Researcher: Let's start with what is on the table. The target is a TonB C-terminal domain-containing protein from Accumulibacter, and the binder is a nanobody.
Target sequence: MADEPDILDGYLPTNELTVPPTPESPIVILPPEHPDWMQFKGHVTLVLYIGESGVIDKIHPENSNLPASIEKLAIDTFQNARMRAGERNGQPRKAKMKILVEFEAL
Starting nanobody: EVQLVESGGGLVQPGGSLRLSCAASGVTVDNNIMGWFRQAPGKGREFVATHVRVGSTGRTNYADSVKGRFTISRDNAGNSVYLQMNSLRAEDTAVYYCLFLELELFNLRPSYKYWGQGTQVTVSS

In silico complex, binder last:
Amino acid sequence: MADEPDILDGYLPTNELTVPPTPESPIVILPPEHPDWMQFKGHVTLVLYIGESGVIDKIHPENSNLPASIEKLAIDTFQNARMRAGERNGQPRKAKMKILVEFEAL
Amino acid sequence: EVQLVESGGGLVQPGGSLRLSCAASGVTVDNNIMGWFRQAPGKGREFVATHVRVGSTGRTNYADSVKGRFTISRDNAGNSVYLQMNSLRAEDTAVYYCLFLELELFNLRPSYKYWGQGTQVTVSS
């Protein structure tokens, strides 16, 4: 059976949309309880693949220098988000967009 | 945008006390961190204390060097943070900076971090 269909087909970059996707509610990043996160420095770019219904179908991390636990925190923060779908000329479209998540040492 | 106004610094003798205040204006996100960092001459900025507000939860953290002597608190509205500094020592001499860190990624943008201009604390005989 086909285990990994090409679900990335048809996702438009934001510069090909007339209206980009937007969050329906605040996206809250919850810091871990371990105090060392405040002295931590790093980043990840998350590529969000957002369906026509606003559901995030896939999150792909790239250019990450985060520890695995902190990268997971960033991914999980967005996985449960609901989006208003992107549009092209008034029609909902599958979209991909990038967001930088950055942790600077405090 | 968030703006921070610190007050309460000054000159104090060892063993004395000071209370720092920081008022935030322009706050548009309920989920945030406020806190205090300090910088002694010729040194990097050092963590002192933070207050994490997520929903109704308020979580505090302190640097080991200030535990038991300093207490961070936040007013009921959550837009001001205070640092009660007791049993002050010469090594507490520094510029103290207020921190505000947004924990909400509005419009898929990164969290924003804001610093105050600092208030001088000098502990000297």
């Amino acid at each position: 059976m086909a285990d990994e269909p090409d679900i990335l087909d048809g996702y438009l970059p934001t510069n090909e949309l007339t209206v980009p996707p937007t969050p329906e509610s605040p996206i809250v990043i919850l810091p871990p309880e371990h105090p060392d996160w405040m002295q931590f420095k790093g980043h990840v770019t998350l590529v969000l693949y957002i369906g026509e219904s606003g559901v995030i179908d896939k999150i792909h991390p790239e250019n990450s220098n985060l520890p695995a636990s902190i990268e997971k925190l960033a991914i999980d923060t967005f996985q449960n988000a609901r989006m208003r779908a992107g549009e092209r000329n008034g029609q909902p479209r599958k979209a991909k967009m990038k967001i930088l998540v950055e942790f600077e040492a405090l | 945008e968030v703006q921070l106004v610190e007050s309460g610094g000054g000159l104090v003798q060892p063993g004395g006390s000071l209370r720092l205040s920081c008022a935030a204006s322009g706050v548009t996100v309920d989920n945030n961190i406020m806190g205090w960092f300090r910088q002694a001459p010729g040194k990097g900025r050092e963590f002192v204390a933070t207050h994490v507000r997520v929903g109704s939860t308020g979580r505090t953290n302190y640097a080991d060097s200030v535990k038991g002597r300093f207490t961070i608190s936040r007013d009921n509205a959550g837009n001001s943070v205070y640092l009660q500094m007791n049993s002050l020592r010469a090594e507490d001499t520094a510029v103290y900076y207020c921190l505000f860190l947004e924990l909400e990624l509005f419009n898929l943008r990164p969290s924003y971090k804001y610093w105050g201009q600092g208030t001088q604390v000098t502990v000297s005989s």
How does it sit?

Modeller: Residues are counted straight along each chain, not by an antibody scheme. The binder's long CDR3 runs beside the target's loop. There, the backbones of Leu103 and Leu105 hydrogen-bond with target Ile29 and Ile27, while Leu108 rests on target Pro23, Met97 and Ile99. From CDR1, Ile33 meets target Trp37 and Asn31 meets target Val28. In CDR2, Arg59 hydrogen-bonds to the backbone of target Pro31 and Pro32 and lies against target Glu33. Near the end of CDR3, Lys113 forms a salt bridge with target Glu104. All of this, structures and binding effects alike, is computed by a model, not measured; whether any version truly binds is unknown.

Researcher: Trial 1 puts serine in place of Asn32, in CDR1. What does that do to binding?

Modeller: It is predicted to impair binding, so the template stays as it was. Neither Asn32 nor Ser32 has a steady target contact. Nearby, Ile33 gains target Met38 while framework Phe47 loses it. That exchange doesn't clearly explain the drop.

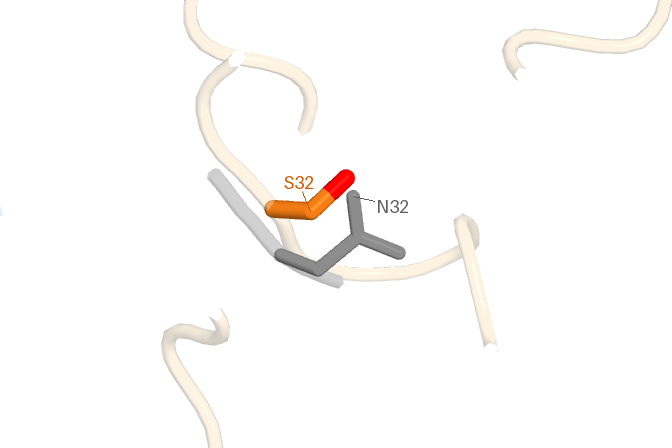
Serine in place of Asn32, with the old side chain gray and the new one orange; no target residue is close enough to be drawn. Each close-up shows one of several predicted models, with close polar atoms joined by dashes; some don't hold up in repeat predictions, and the text doesn't count them.

Researcher: Trial 2 makes three CDR3 swaps: tryptophan in place of Leu108, isoleucine in place of Arg109 and phenylalanine in place of Lys113. Up, down, or flat?

Modeller: Down, and by a large margin in the prediction; the template is kept. Leu108 had its apolar contacts and Lys113 its salt bridge, while Arg109 had no steady partner. The model finds no reliable placement for the variant, so its new contacts can't be read. Losing the charge pair may contribute, but the three swaps can't be separated.

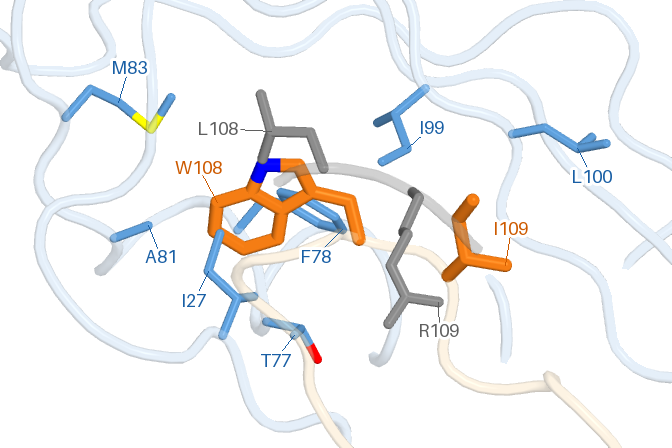
Tryptophan in place of Leu108 and isoleucine in place of Arg109, laid onto the earlier design's pose, with target Ile27, Thr77, Phe78, Ala81, Met83, Ile99 and Leu100.

Researcher: Trial 3 pairs isoleucine in place of Thr57, in CDR2, with valine in place of Leu105, in CDR3. Which way does affinity shift?

Modeller: Upward; affinity is predicted to rise, and both swaps enter the template. Thr57 touched nothing steadily, and Ile57 only grazes target Leu30. Val105 keeps the backbone hydrogen bond with target Ile27 and the contacts with Ile27 and Phe78, and adds target Ile29. A smaller apolar side chain may suit this spot better, though the pair shares the credit.

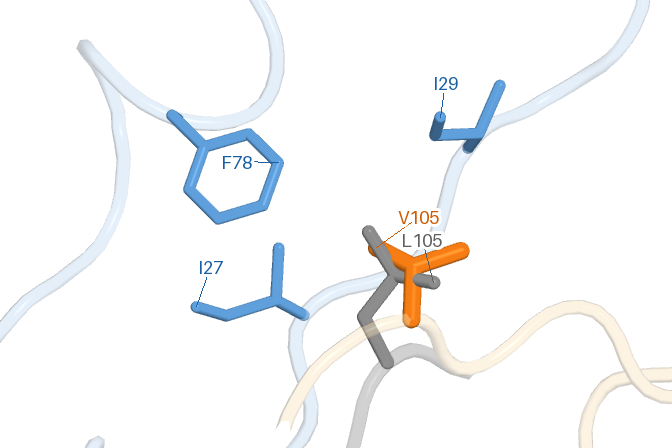
Valine in place of Leu105, with target Ile27, Ile29 and Phe78.

Researcher: Trial 4 places glycine at Arg59 in CDR2, and arginine at Leu101 and threonine at Leu108 in CDR3. Would this disrupt binding?

Modeller: Yes, binding is predicted to be badly disrupted, and the template holds. In it, Arg59 reaches target Pro31, Pro32 and Glu33, Leu101 lies on target Trp37, and Leu108 makes only a faint contact with target Leu100. The variant has no dependable pose. Glycine has no side chain to replace arginine's contacts, which is one likely cost among three changes.

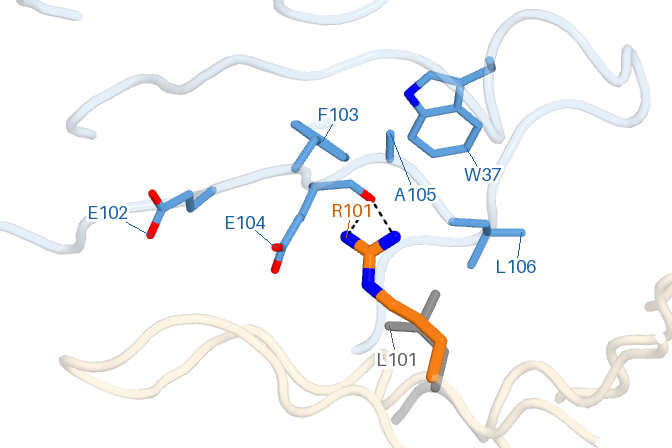
Arginine in place of Leu101, with target Trp37, Glu102, Phe103, Glu104, Ala105 and Leu106.

Researcher: Trial 5 stays in CDR3: leucine in place of Glu104 and glycine in place of Val105. What is the effect?

Modeller: The pair is predicted to impair binding severely, so neither swap is kept. Glu104 had been against target Pro26; Leu104 finds no steady contact. Gly105 loses valine's apolar contacts, and its backbone now bonds with target Ile29 instead of Ile27. The whole pose shifts, with Phe106 taking over the bond to Ile27. The missing side chain at 105 probably matters, but the trial doesn't isolate it.

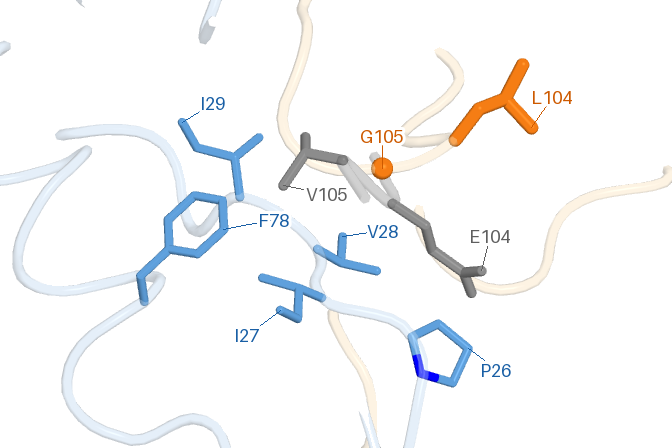
Glycine in place of Val105 and leucine in place of Glu104, with target Pro26, Ile27, Val28, Ile29 and Phe78.

Researcher: Trial 6 has threonine in place of Ser56 and arginine in place of Gly58, both in CDR2, plus serine in place of Glu102 in CDR3. Up, down, or flat?

Modeller: Up, according to the prediction, and all three join the template. Yet none of these positions steadily touches the target before or after, and Lys113 even loses its contact with target Leu106. The contacts don't explain the gain, and it can't be assigned to any one swap.

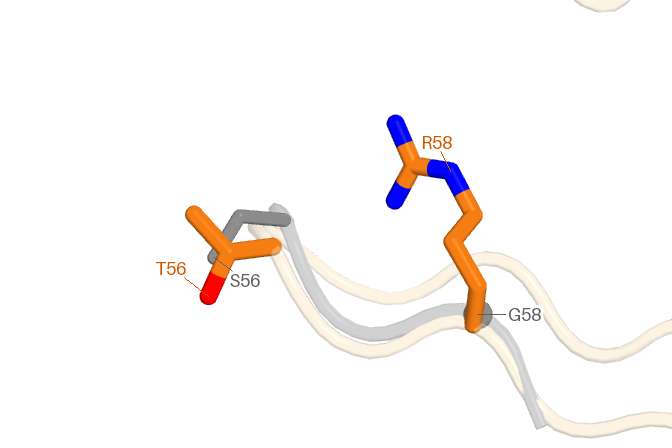
Threonine in place of Ser56 and arginine in place of Gly58; no target residue is close enough to be drawn.

Researcher: Trial 7 combines serine in place of Asn32 with leucine in place of Val105, which brings back the starting residue there. Which direction?

Modeller: Downward; affinity is expected to drop, and the template keeps Asn32 and Val105. Position 32 again has no steady contact. Leu105 holds the backbone bond with target Ile27 but keeps only Phe78 as a side-chain neighbour, losing Ile27 and Ile29. Leu101 also leaves target Trp37. The bulkier leucine may fit less well, though Ser32 could share the blame.

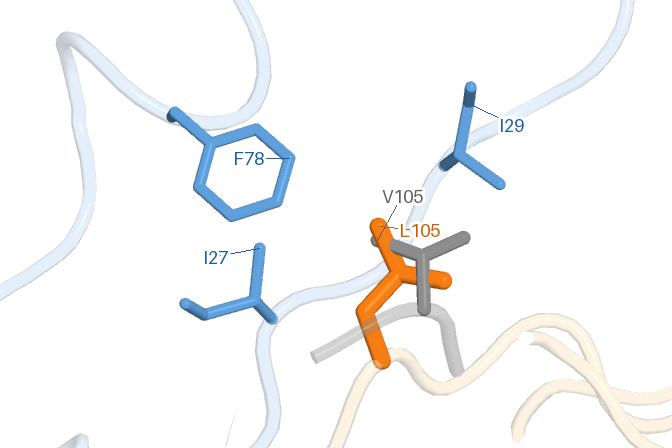
Leucine in place of Val105, with target Ile27, Ile29 and Phe78.

Researcher: Trial 8 is a single swap, alanine in place of Ser111, late in CDR3. Would it disrupt binding?

Modeller: No, predicted binding looks undisturbed, and the template stays unchanged. Neither serine nor alanine makes steady contact with the target. Both are small, so little should change here.

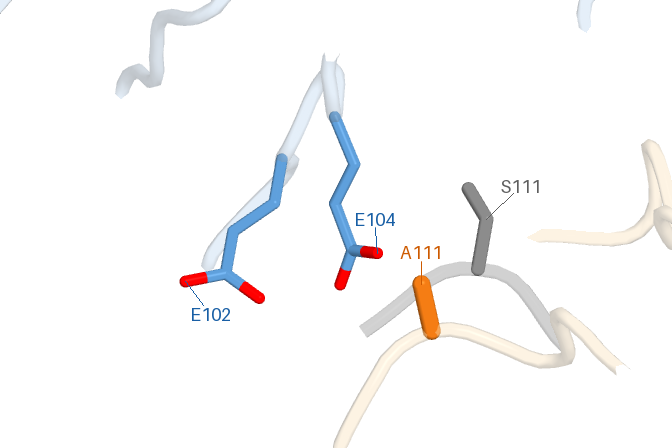
Alanine in place of Ser111, with target Glu102 and Glu104.

Researcher: Trial 9 is proline in place of Arg59, in CDR2. What does it do?

Modeller: It is predicted to impair binding heavily, and Arg59 stays. The arginine lies along target Leu30 and Glu33 and hydrogen-bonds to the backbone of Pro31; Pro59 has no steady contact at all. Lys113 gains a hydrogen bond to the backbone of target Ala105, which doesn't make up for it. Proline's short, uncharged side chain likely can't replace arginine's reach or its attraction to the acidic glutamate.

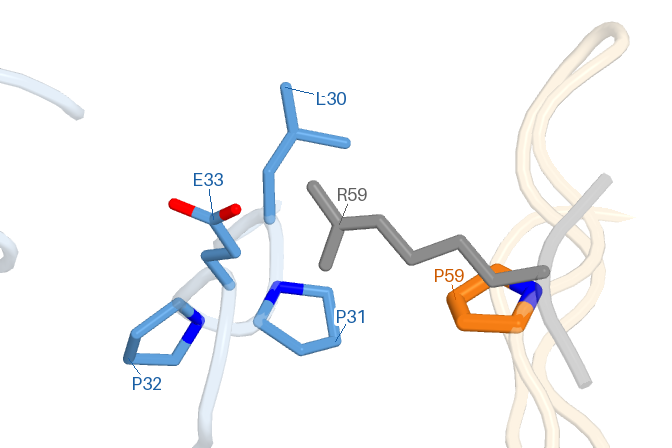
Proline in place of Arg59, with target Leu30, Pro31, Pro32 and Glu33.

Researcher: Trial 10 is proline in place of Lys113, at the end of CDR3. Up, down, or flat?

Modeller: Up, in the prediction, and Pro113 enters the template. The salt bridge with target Glu104 goes, but Pro113 rests against both Glu104 and Leu106. Leu99 and framework Trp115 also settle on Leu106. Apolar contact around that leucine may be worth more here than the charge pair.

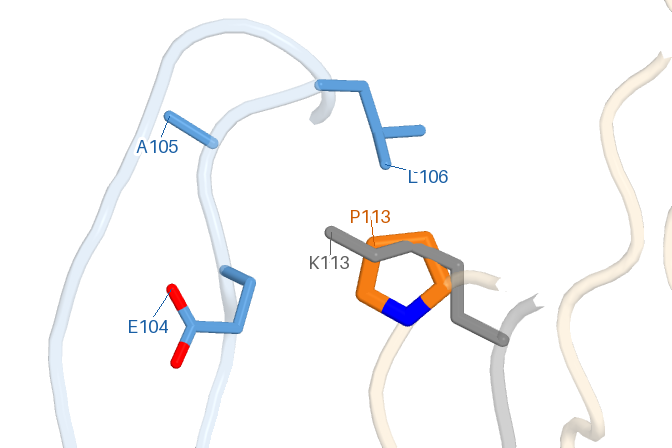
Proline in place of Lys113, with target Glu104, Ala105 and Leu106.

Researcher: Trial 11 is glutamate in place of Ile33, in CDR1. Which way does affinity go?

Modeller: Downward; affinity likely drops a long way, so Ile33 remains. The isoleucine sits firmly on target Trp37, whereas Glu33 of the binder only grazes target Pro31, Trp37 and Met38. Framework Asn61 also loses its hydrogen bond to the backbone of the target's own Glu33. A negative charge is probably a poor match for such an apolar patch.

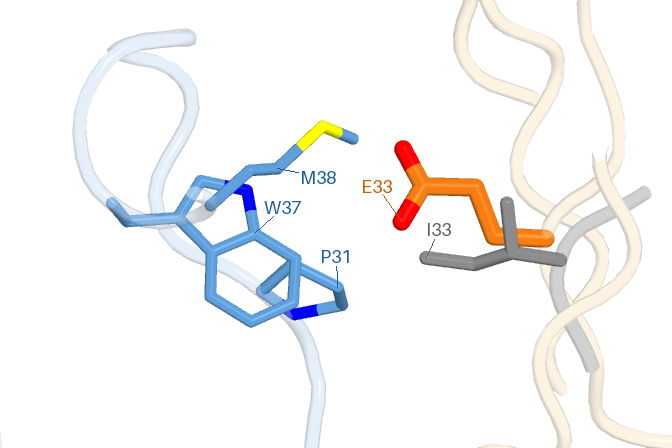
Glutamate in place of Ile33, with target Pro31, Trp37 and Met38.

Researcher: Trial 12 has leucine in place of Asn31 and asparagine in place of Ile33, both in CDR1, and asparagine in place of Arg59 in CDR2. Would that disrupt binding?

Modeller: Yes, severe disruption is predicted, and the template is untouched. Three contacts are at stake: Asn31 on target Val28, Ile33 on Trp37, and Arg59 with Leu30, Pro31 and Glu33. The variant gets no trustworthy pose. Asparagine is polar where Ile33 was apolar, and uncharged where Arg59 was positive, so either swap could hurt; the trial doesn't say which does.

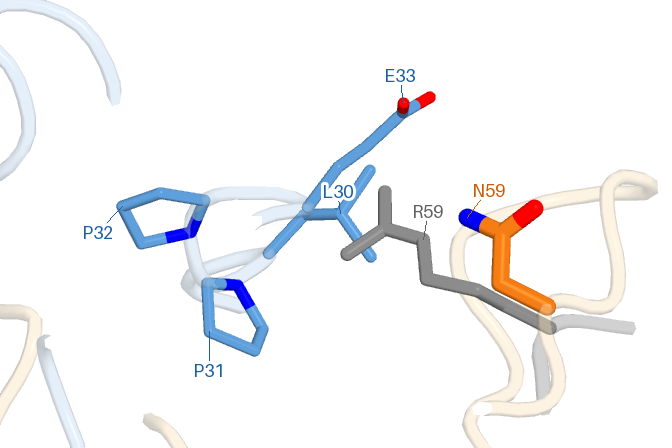
Asparagine in place of Arg59, laid onto the earlier design's pose, with target Leu30, Pro31, Pro32 and Glu33.

Researcher: Trial 13 joins glutamine in place of Asn31 (CDR1), proline in place of Val52 (CDR2) and isoleucine in place of Ser111 (CDR3). What is the effect?

Modeller: Together they are predicted to impair binding greatly, and none is kept. Asn31 rested on target Val28, Val52 only brushed Leu30, and Ser111 had no steady partner. With no reliable pose for the variant, the contacts can't show which swap is responsible.

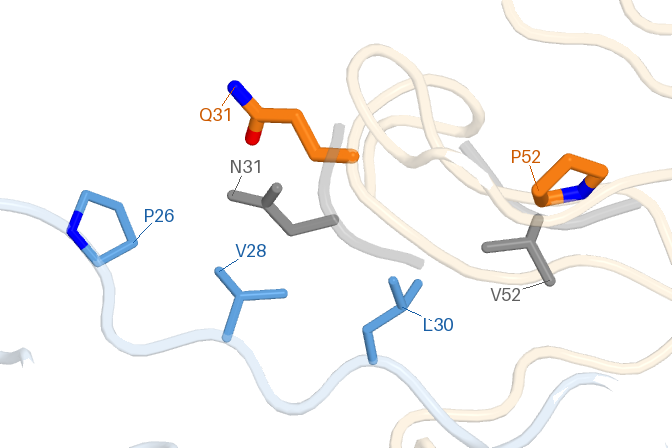
Glutamine in place of Asn31 and proline in place of Val52, laid onto the earlier design's pose, with target Pro26, Val28 and Leu30.

Researcher: Trial 14 takes three CDR3 positions: methionine in place of Val105, leucine in place of Phe106 and glycine in place of Pro113. Up, down, or flat?

Modeller: Down, the model predicts, and the template stands. Met105 keeps the backbone bond but loses target Ile29. Phe106 had touched target Pro23, Ile27, Phe78, Met83, Met97 and Ile99; Leu106 holds none of them steadily. Gly113 loses Glu104 and Leu106. The loss of the large aromatic ring is the likeliest cause, though not an isolated one.

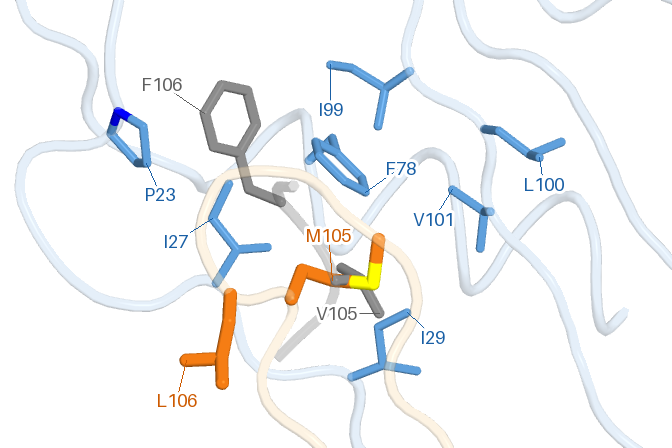
Methionine in place of Val105 and leucine in place of Phe106, with target Pro23, Ile27, Ile29, Phe78, Ile99, Leu100 and Val101.

Researcher: Trial 15 is asparagine in place of Val105, on its own. Which direction?

Modeller: Downward; affinity is predicted to fall, and Val105 stays. The backbone bond with target Ile27 survives, as do the contacts with Ile29 and Phe78, but the side chain leaves Ile27. A polar group among these apolar neighbours is probably the problem.

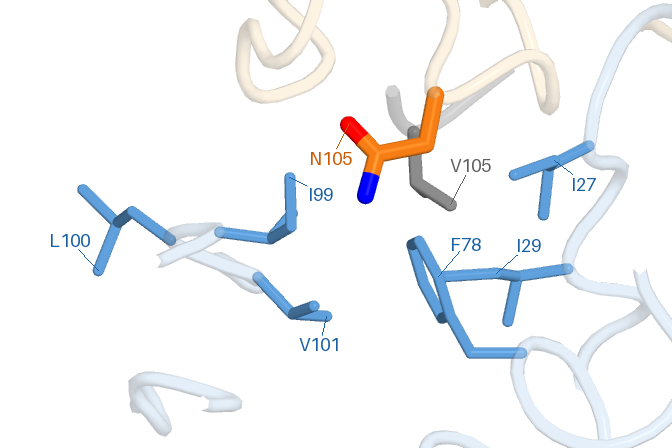
Asparagine in place of Val105, with target Ile27, Ile29, Phe78, Ile99, Leu100 and Val101.

Researcher: Trial 16 pairs serine in place of Val54, in CDR2, with phenylalanine in place of Leu99, in CDR3. Would it disrupt binding?

Modeller: Yes, binding is predicted to be disrupted, and the template is retained. Val54 sits on target Val28 and Leu30, which Ser54 only skims. Phe99 still meets target Leu106, as Leu99 did, and Arg59 loses Leu30. Serine's smaller, polar side chain may weaken the apolar contact, but the swaps came together.

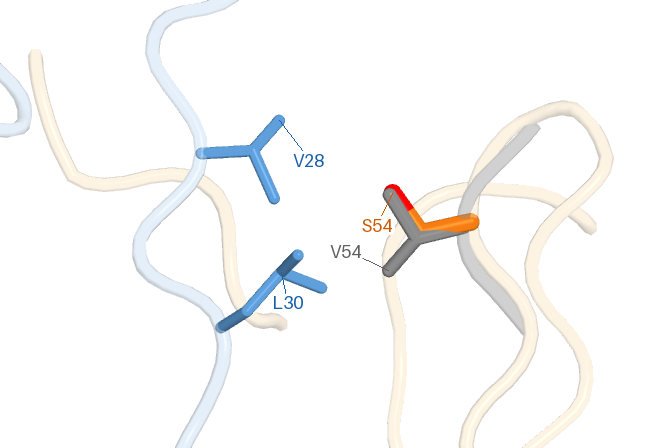
Serine in place of Val54, with target Val28 and Leu30.

Researcher: Which design is the overall best, then?

Modeller: The template from trial 10, predicted to be far better than the start. It carries Thr56, Ile57, Arg58, Ser102, Val105 and Pro113.
Final nanobody: EVQLVESGGGLVQPGGSLRLSCAASGVTVDNNIMGWFRQAPGKGREFVATHVRVGTIRRTNYADSVKGRFTISRDNAGNSVYLQMNSLRAEDTAVYYCLFLSLEVFNLRPSYPYWGQGTQVTVSS

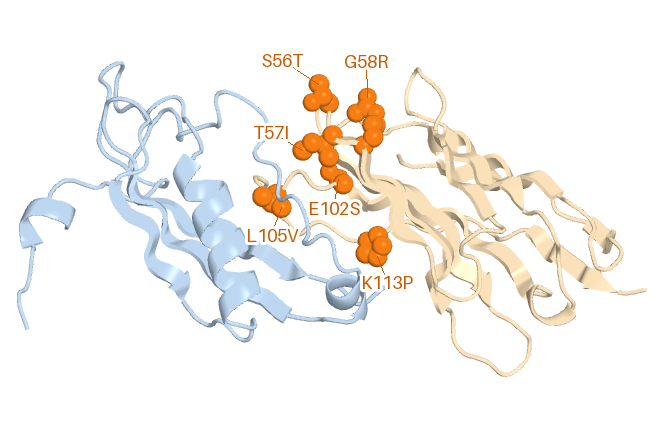
The whole final complex, target pale blue and binder pale orange, with the side chains that differ from the start as orange spheres.

Researcher: So what does this target want from a binder?

Modeller: The predictions favor apolar side chains over most of the site, plus one long, positive one at its edge. Arg59 is that one, serving target Leu30, Pro31 and Glu33: proline alone costs a great deal, and glycine and asparagine appear only in failing groups. Ile33 should stay apolar against Trp37, since glutamate alone does great harm.

In CDR3, valine is favored at 105. Asparagine loses on its own, and leucine, methionine and glycine lose in company. Phe106 has the broadest set of apolar contacts and looks worth keeping, though leucine was tried there only alongside other swaps. At 113, proline beats lysine in a clean comparison, so a salt bridge isn't automatically the better choice.

Val54 and Leu99 also make apolar contacts worth preserving, on less certain evidence. Asn32 is favored over serine without an evident reason, and Ser111 tolerates alanine. The things to avoid are charge or polarity in the apolar patches, the loss of Arg59, and crediting one swap for what a group did.